Mutating an antibody Fv against a DUF1844 domain-containing protein

Target, from Verrucomicrobiaceae and possibly a single domain of the protein: MMDNDPRFADFVILQAQNAGMFLGQVPNPVSGQPEIRIEAARSVLDSLEMLENKTTGNRTPEEDKLLQTALLNLRSLYSEVEARKPPGES

Starting Fv: VH: QVQLVQSGAELKKPGASVKLSCKASGYTFTHYDMSWVKQATGQGLEWIGEIDPKDGETYYNEKFKGRATLTADKSTSTAYMELRSLRSEDSAVYFCARLNEIILTAIWGTGTTVTVSS VL: DIQMTQSPSSLSASVGDRVTITCKASDHIGRLLAWYQQKPGQAPRLLISGINNLQTGVPSRFSGSGTGKDYTLTISSLQPEDFATYYCQQFRRYPRTFGGGTKVEIK

Backbone model:
């Protein structure tokens, strides 16, 4: 029987919160303004997707719920931010 | 704009039930849990429970389990809280809130005042 | 259940004072914490998520810190608009409990 590993949860939360910051949910600490870093957010999302693939069959139900919720929430936020990108910016 | 619009004030007698609504807009309703929070006059915030609108999965504070029922209607993007067997200590403002520690957001409804008096 | 013991329950302070509010969790909650401000007749407002992620529009005089089970919210130079009640909330376990609140009043 697998036990929860708090370090898994802490890692997932840390990465998700970093992606949220890159998606403009909190101000950039240097500028004091939200700064969208879509490529950085994509990179964090890719890393969590890799974690999902590499841990298949090795997550407790609680760990799986956390990871799946993080991916759902980040994908949703990413899509919303990407859709608001002005035409002509790249 | 993400908004949570709550139903209007309720005046109820002891023993009655109340069903409060929370209409969500500006985001995909099924992607985020919805929480309900009680605040009696001059008191702190008390978490009642939350619902995952995607599948209806619920979590309750044991204090409210058996009297509170959380539901969600995906077709109208509306969350509901029903509270049964009302007592005077149920007089409070009830908030719905989209509280998300993962993406670092909180969206609060404006609250619904429930008054229970004989 | 994880209890969040918030202190003080109230305090009086003058404009310009440094104010510190603490929440103590009965078990380790890591980064799964939020701080809210609430003014009378209003819904709570998220100030800080995680340990020290200030929300958009929150002045830099607000800061958070924490280690283990002990978390603080600090207002470095209290302003007139900061007179409010402050709450912490943990997201580690269900139920997602709040602290009892700290009412900050003008001296």
């Amino acid at each position: 029987m697998m036990d929860n590993d708090p370090r898994f949860a802490d890692f997932v939360i840390l990465q998700a919160q970093n992606a949220g910051m890159f998606l403009g949910q909190v101000p950039n600490p240097v500028s004091g303004q939200p700064e969208i870093r879509i490529e950085a957010a994509r990179s964090v999302l890719d890393s969590l997707e890799m974690l999902e693939n590499k841990t298949t069959g090795n997550r407790t139900p609680e760990e799986d719920k956390l990871l799946q919720t993080a991916l759902l929430n980040l994908r949703s936020l990413y899509s919303e931010v990407e859709a608001r990108k002005p035409p002509g910016e790249s | 704009q993400v908004q949570l619009v709550q139903s209007g004030a309720e005046l109820k007698k002891p023993g009655a039930s109340v069903k409060l609504s929370c209409k969500a807009s500006g985001y995909t309703f099924t992607h985020y849990d919805m929480s309900w929070v009680k605040q009696a006059t001059g008191q702190g915030l008390e978490w009642i429970g939350e619902i995952d609108p995607k599948d209806g999965e619920t979590y309750y504070n044991e204090k409210f389990k058996g009297r509170a029922t959380l539901t969600a209607d995906k077709s109208t993007s509306t969350a509901y809280m029903e509270l049964r067997s009302l007592r005077s200590e149920d007089s409070a403002v009830y908030f719905c809130a989209r509280l998300n520690e993962i993406i670092l957001t909180a969206i609060w409804g404006t609250g619904t005042t429930v008054t229970v008096s004989s | 259940d994880i209890q969040m013991t918030q202190s003080p329950s109230s305090l009086s302070a003058s404009v310009g004072d440094r104010v510190t509010i603490t929440c103590k969790a009965s078990d380790h909650i890591g980064r799964l914490l939020a701080w809210y401000q609430q003014k009378p007749g209003q819904a709570p407002r998220l100030l800080i998520s995680g340990i020290n992620n200030l929300q958009t529009g929150v002045p830099s005089r607000f800061s958070g810190s924490g280690t283990g089970k002990d978390y603080t919210l600090t207002i470095s130079s209290l302003q007139p608009e900061d007179f409010a009640t402050y709450y912490c909330q943990q997201f580690r376990r269900y139920p997602r409990t709040f602290g009892g609140g700290t009412k900050v009043e003008i001296k």

The site is mostly helical. It spans the target's Pro6 to Met21 and Glu62 to Leu77, with loop residues Gly24 to Pro27, Gln33 and Pro34 alongside. The heavy-chain CDR-H3 lies against both helical stretches, while the light chain meets the first stretch and the loop. Numbering is sequential along each chain. All structures and effects come from computational prediction, so real binding may differ. Each mutant is built on and compared with the best design so far, called the reference.

Light-chain R31I, in CDR-L1, is predicted to be about neutral. Arg31 packs on target Leu14 and hydrogen bonds to target Gln17, whereas isoleucine packs on target Ile13 and Leu14. The added hydrophobic contact may offset the lost bond. The starting design remains the reference.

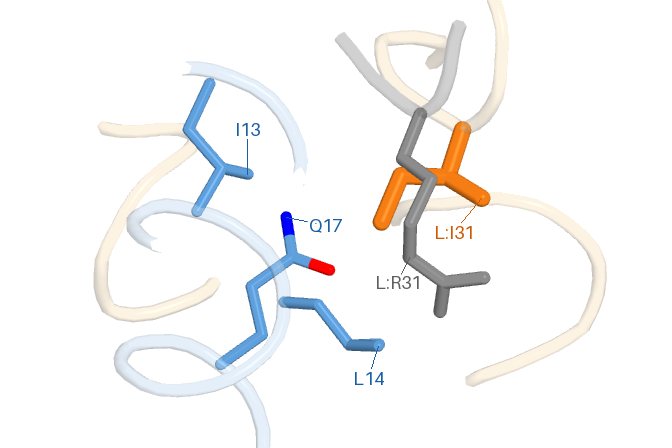
Light-chain R31I beside target Ile13, Leu14 and Gln17, with the old side chain gray, the new one orange and target residues blue. The close-ups each come from a single predicted structure, whose polar contacts are dashed; the text counts only contacts that most of the models share.

Light-chain T56Y, in CDR-L2, has a positive predicted effect. Threonine packs only on target Pro34. Tyrosine keeps that contact, extends along the target loop from Gly24 to Pro27, and hydrogen bonds to the backbone of Gly24 and Val26 there. A broad ring with a polar tip seems to suit a loop that offers both nonpolar surface and accessible backbone. This mutant becomes the reference.

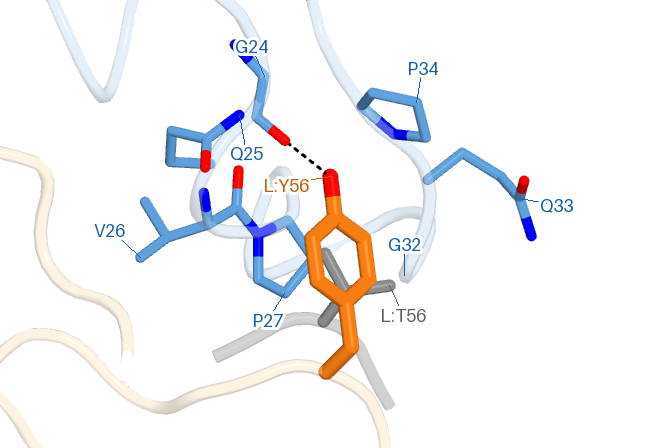
Light-chain T56Y with target Gly24 to Pro27 and Gly32 to Pro34.

For heavy-chain M34I + E101H, the predicted effect is positive. Position 34 in CDR-H1 has no steady target contact with either residue, and His101 in CDR-H3 keeps the glutamate's backbone hydrogen bond to target Gln17. The gains are next door: heavy-chain Ile102 forms a backbone-to-backbone bond with target Gln17, and Ile103 packs on target Leu74. CDR-H3 may be better seated, though neither mutation can be credited alone. Both enter the reference.

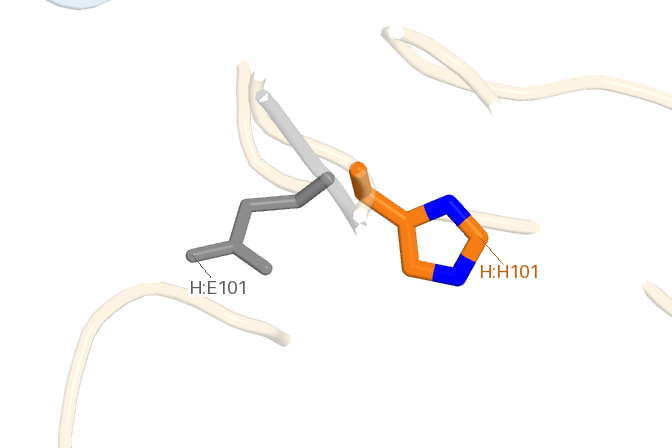
Heavy-chain E101H, with no target residue near enough to be drawn.

Light-chain R31N gives a negative predicted effect. In this reference, Arg31 makes both a side-chain and a backbone hydrogen bond with target Gln17, and asparagine keeps only the former. Heavy-chain Ile102 also loses its backbone bond to Gln17 and its packing on target Leu66, while Ile103 leaves target Leu74. A short polar residue here apparently supports the neighboring CDR-H3 less well. The reference stays.

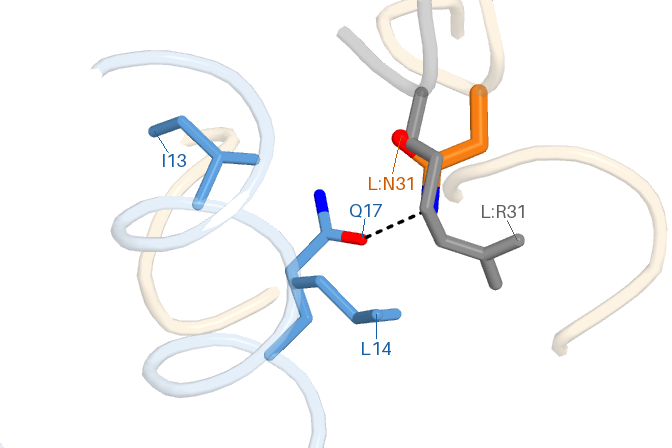
Light-chain R31N near target Ile13, Leu14 and Gln17.

Heavy-chain K54E + light-chain R31N is predicted to be strongly negative. Asn31 again lacks the backbone bond to target Gln17, and CDR-H3 again loses contacts with target Gln17 and Leu74. In CDR-H2, Lys54 only grazes target Leu72, and glutamate has no steady contact. The larger drop than with R31N alone suggests a cost from K54E, which these contacts do not explain.

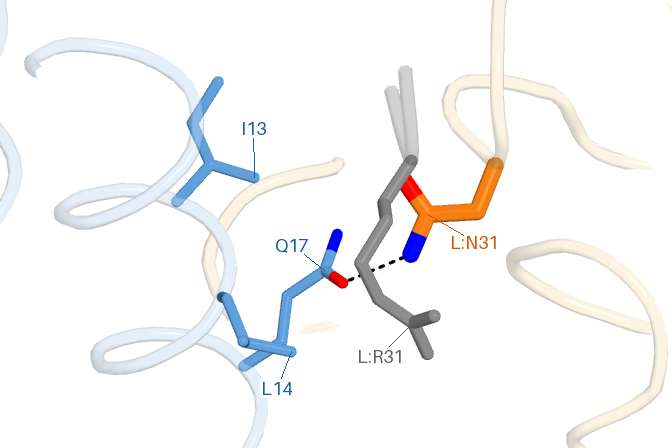
Light-chain R31N in the double mutant, with target Ile13, Leu14 and Gln17.

Heavy-chain N100I + light-chain L32I has a negative predicted effect. Isoleucine at CDR-H3 position 100 cannot make the asparagine's hydrogen bond to target Asn73. Heavy-chain Ile103 also leaves Asn73, while gaining target Ala16. Light-chain Ile32 packs on target Ile13 just as leucine does, so the disruption around Asn73 is the likelier cause, although the mutations are not tested separately.

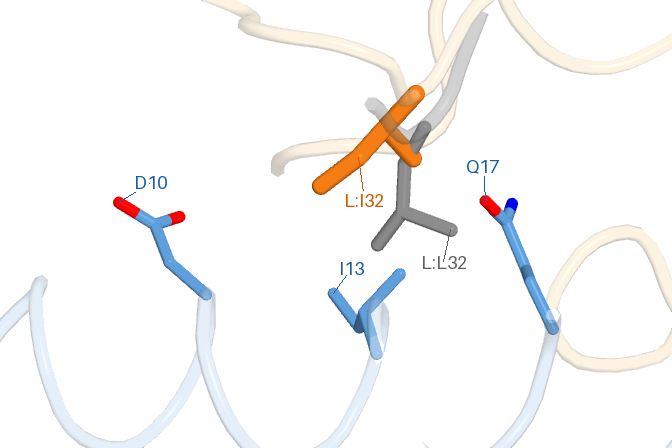
Light-chain L32I among target Asp10, Ile13 and Gln17.

With heavy-chain N100D + light-chain R31I, the predicted effect is strongly negative. Asp100 still hydrogen bonds to target Asn73, but brings a charge to a neutral partner. Ile31 trades the arginine's bonds to target Gln17 for packing on target Ile13 and Leu14. Heavy-chain His31 loses its backbone bond to Asn73, and light-chain Tyr56 its bond to target Val26. R31I was neutral earlier, which casts suspicion on the aspartate, but the reference has since changed.

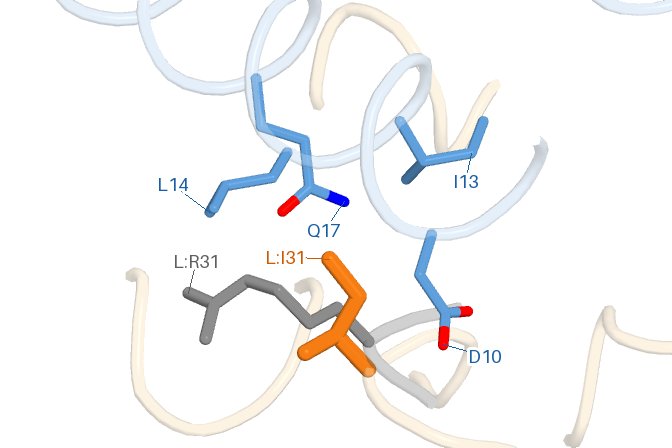
Light-chain R31I with target Asp10, Ile13, Leu14 and Gln17.

Heavy-chain L104F + light-chain N53S comes out negative in the prediction. At CDR-H3 position 104, phenylalanine keeps the leucine's packing on target Gln17 and Val26 and adds Gly20 and Gln25. In CDR-L2, Asn53 brushes target Met21 and Val26, and serine only Val26. Heavy-chain Ile102 loses its backbone bond to target Gln17, so the bulkier ring may gain surface at the expense of the loop's fit.

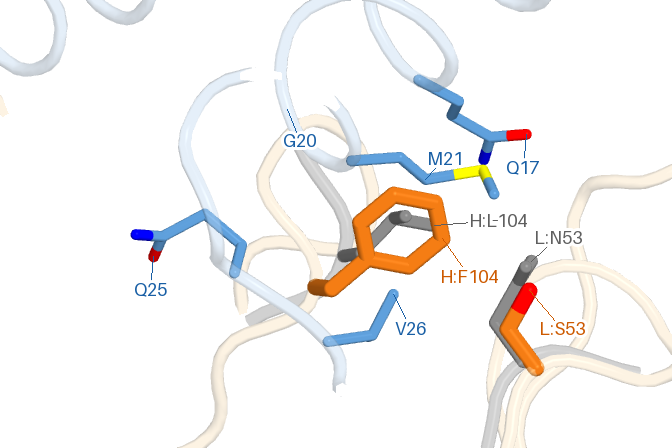
Heavy-chain L104F and light-chain N53S with target Gln17, Gly20, Met21, Gln25 and Val26.

Heavy-chain T105Q + light-chain Y56T has a large negative predicted effect. Gln105 in CDR-H3 packs on and hydrogen bonds to target Gln25, which Thr105 hardly reaches. Back at threonine, however, light-chain position 56 loses its bonds to the target backbone and merely skims the loop. Given the earlier gain from T56Y alone, removing the tyrosine probably accounts for much of the drop.

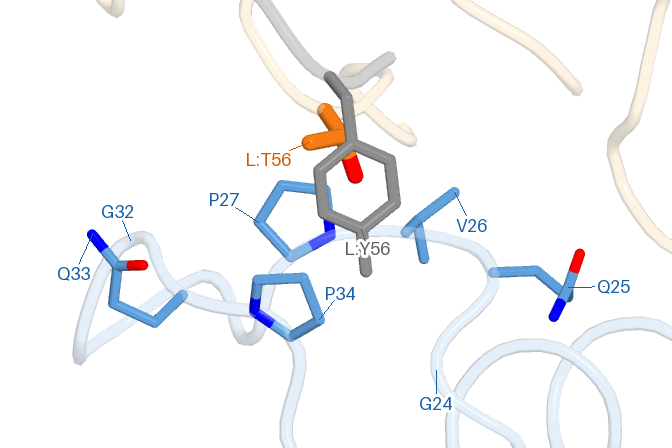
Light-chain Y56T against target Gly24 to Pro27 and Gly32 to Pro34.

The predicted effect of heavy-chain G26L + Y32T, both in CDR-H1, is negative. Leu26 loses the glycine's faint contact with target Glu80. Threonine seems too short to reproduce the packing of Tyr32 on target Asn73, and light-chain Tyr56 loses its bond to target Val26. Replacing glycine could also strain CDR-H1, so either mutation may be responsible.

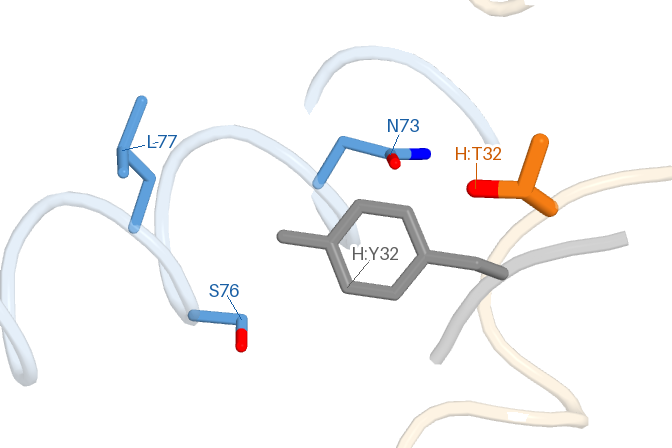
Heavy-chain Y32T near target Asn73, Ser76 and Leu77.

Heavy-chain G26S + light-chain Y56K is strongly negative in the prediction. Ser26 has no steady target contact. Lys56 only grazes target Pro27, giving up the tyrosine's packing and hydrogen bonds, so length without a ring appears insufficient on this loop. Heavy-chain Ile102 also loses its backbone bond to target Gln17 and its packing on target Leu66.

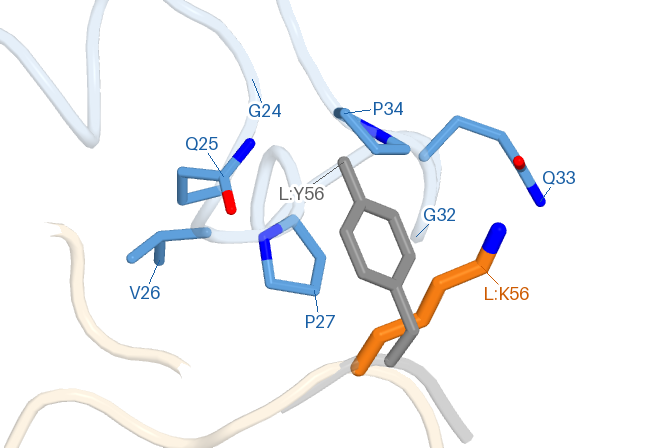
Light-chain Y56K beside target Gly24 to Pro27 and Gly32 to Pro34.

For heavy-chain I102N + I103A, the predicted effect is large and negative. In the reference, Ile102 packs on target Leu66 and Ala70, and Ile103 on target Asn73 and Leu74. Asn102 instead hydrogen bonds to target Ala16, Gln17 and Gln25, while Ala103 barely reaches Gln17. Heavy-chain Asn100 and His101 lose their bonds to target Asn73 and Gln17, respectively. The new polar contacts, and some new packing nearby, apparently cannot replace the isoleucines against this hydrophobic helix face.

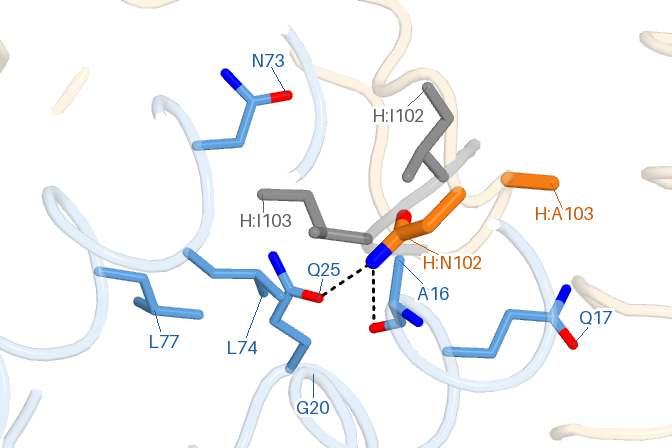
Heavy-chain I102N and I103A with target Ala16, Gln17, Gly20, Gln25, Asn73, Leu74 and Leu77.

Light-chain L32F + Y56D gives a negative predicted effect. The Fv shifts on the target: Phe32 packs on target Gln25, Asn73 and Leu77 in place of Ile13, and Asp56 leaves the loop for a salt bridge with target Lys65. Heavy-chain Glu57 loses its own bridge to that lysine. Because the whole pose moves, these contacts say little about either residue in its original place.

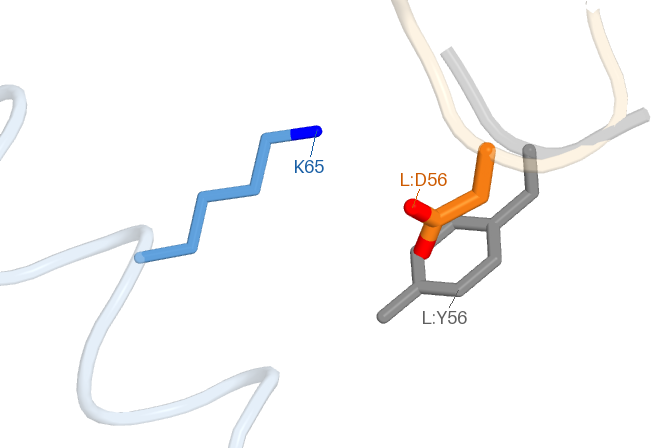
Light-chain Y56D and target Lys65, with the old binder laid onto the new pose.

Heavy-chain E57D + light-chain I29V has a positive predicted effect. The shorter Asp57 in CDR-H2 gives up the glutamate's salt bridge with target Lys65, and neither residue at CDR-L1 position 29 has a steady target contact. The contacts do not explain the gain, but they suggest that this bridge is dispensable. Both mutations are carried into the reference.

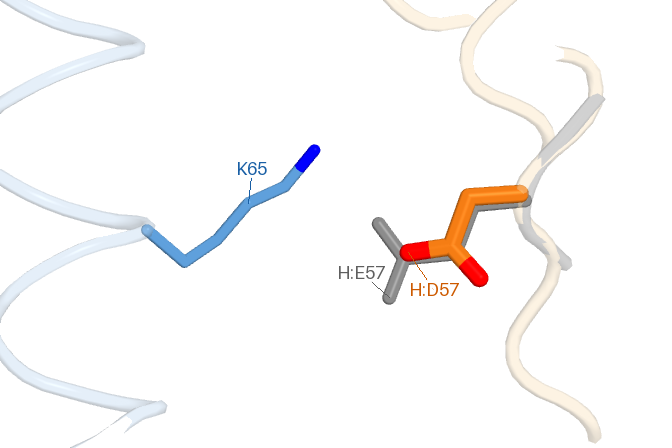
Heavy-chain E57D with target Lys65.

Light-chain L32Y + G50N is predicted to have a strongly negative effect. Tyr32 keeps the packing on target Ile13 and adds a hydrogen bond to target Asp10. Asn50 in CDR-L2 bonds to target Gln17, which glycine only brushes. However, heavy-chain Ile102 and light-chain Arg31 lose their backbone bonds to Gln17, and light-chain His28 its bond to Asp10. Heavy-chain Asp55 and Asp57 gain bridges to target Lys65, but heavy-chain Lys54 also nears that like charge. The larger side chains may be crowding out the existing bonds.

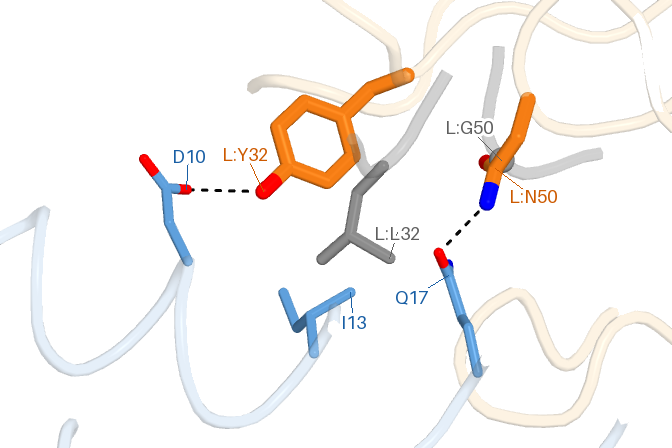
Light-chain L32Y and G50N around target Asp10, Ile13 and Gln17.

With heavy-chain Y32D + light-chain R31K, the predicted effect is strongly negative. Asp32 loses the ring's packing on target Asn73. Lys31 keeps the positive charge but only packs on target Leu14, without the arginine's bonds to target Gln17. Heavy-chain His31 leaves target Ser76 and light-chain His28 loses its bond to target Asp10, while heavy-chain Ile103 gains a backbone bond to target Gln25. Contacts weaken on both helical stretches, so both mutations may contribute.

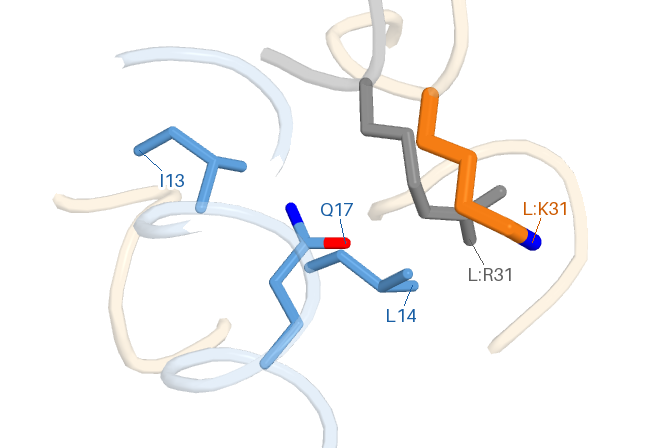
Light-chain R31K near target Ile13, Leu14 and Gln17.

The best design carries heavy-chain M34I + E57D + E101H and light-chain I29V + T56Y. Its predicted effect relative to the start is strongly positive, and its interface is modelled with confidence.

Final Fv: VH: QVQLVQSGAELKKPGASVKLSCKASGYTFTHYDISWVKQATGQGLEWIGEIDPKDGDTYYNEKFKGRATLTADKSTSTAYMELRSLRSEDSAVYFCARLNHIILTAIWGTGTTVTVSS VL: DIQMTQSPSSLSASVGDRVTITCKASDHVGRLLAWYQQKPGQAPRLLISGINNLQYGVPSRFSGSGTGKDYTLTISSLQPEDFATYYCQQFRRYPRTFGGGTKVEIK

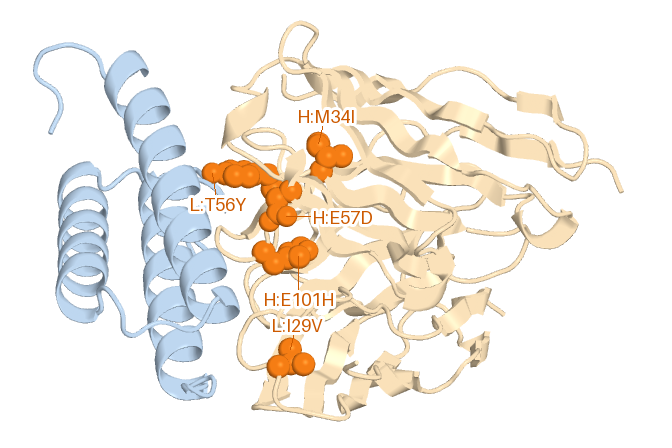
The final complex, with the target pale blue, the binder pale orange and side chains that differ from the start as orange spheres.

The predictions favor a hydrophobic CDR-H3 tip, with heavy-chain Ile102 and Ile103 against target Leu66, Ala70, Leu74 and Leu77, and Leu104 against target Gln17 and Val26. Around it they favor hydrogen bonds to target Gln17 from the backbone of heavy-chain His101 and Ile102 and from light-chain Arg31, although isoleucine matched that arginine in the starting design. Target Asn73 is best served by a neutral amide at heavy-chain 100 and a ring at heavy-chain 32, with heavy-chain His31 also reaching target Leu72 and Ser76. The clearest single preference is tyrosine at light-chain 56, covering the target loop and bonding to its backbone. Light-chain Leu32 covers target Ile13, and light-chain Arg92 and Arg93 pair with target Asp10 and Glu62, though these arginines were never varied.

The predictions disfavor small or polar replacements for the CDR-H3 isoleucines, loss of either tyrosine, and added bulk around target Gln17, with the caveat that most of this evidence comes from paired mutations. Salt bridges to target Lys65 appear optional, and new contacts tend not to pay when they displace those at target Gln17 and Asn73.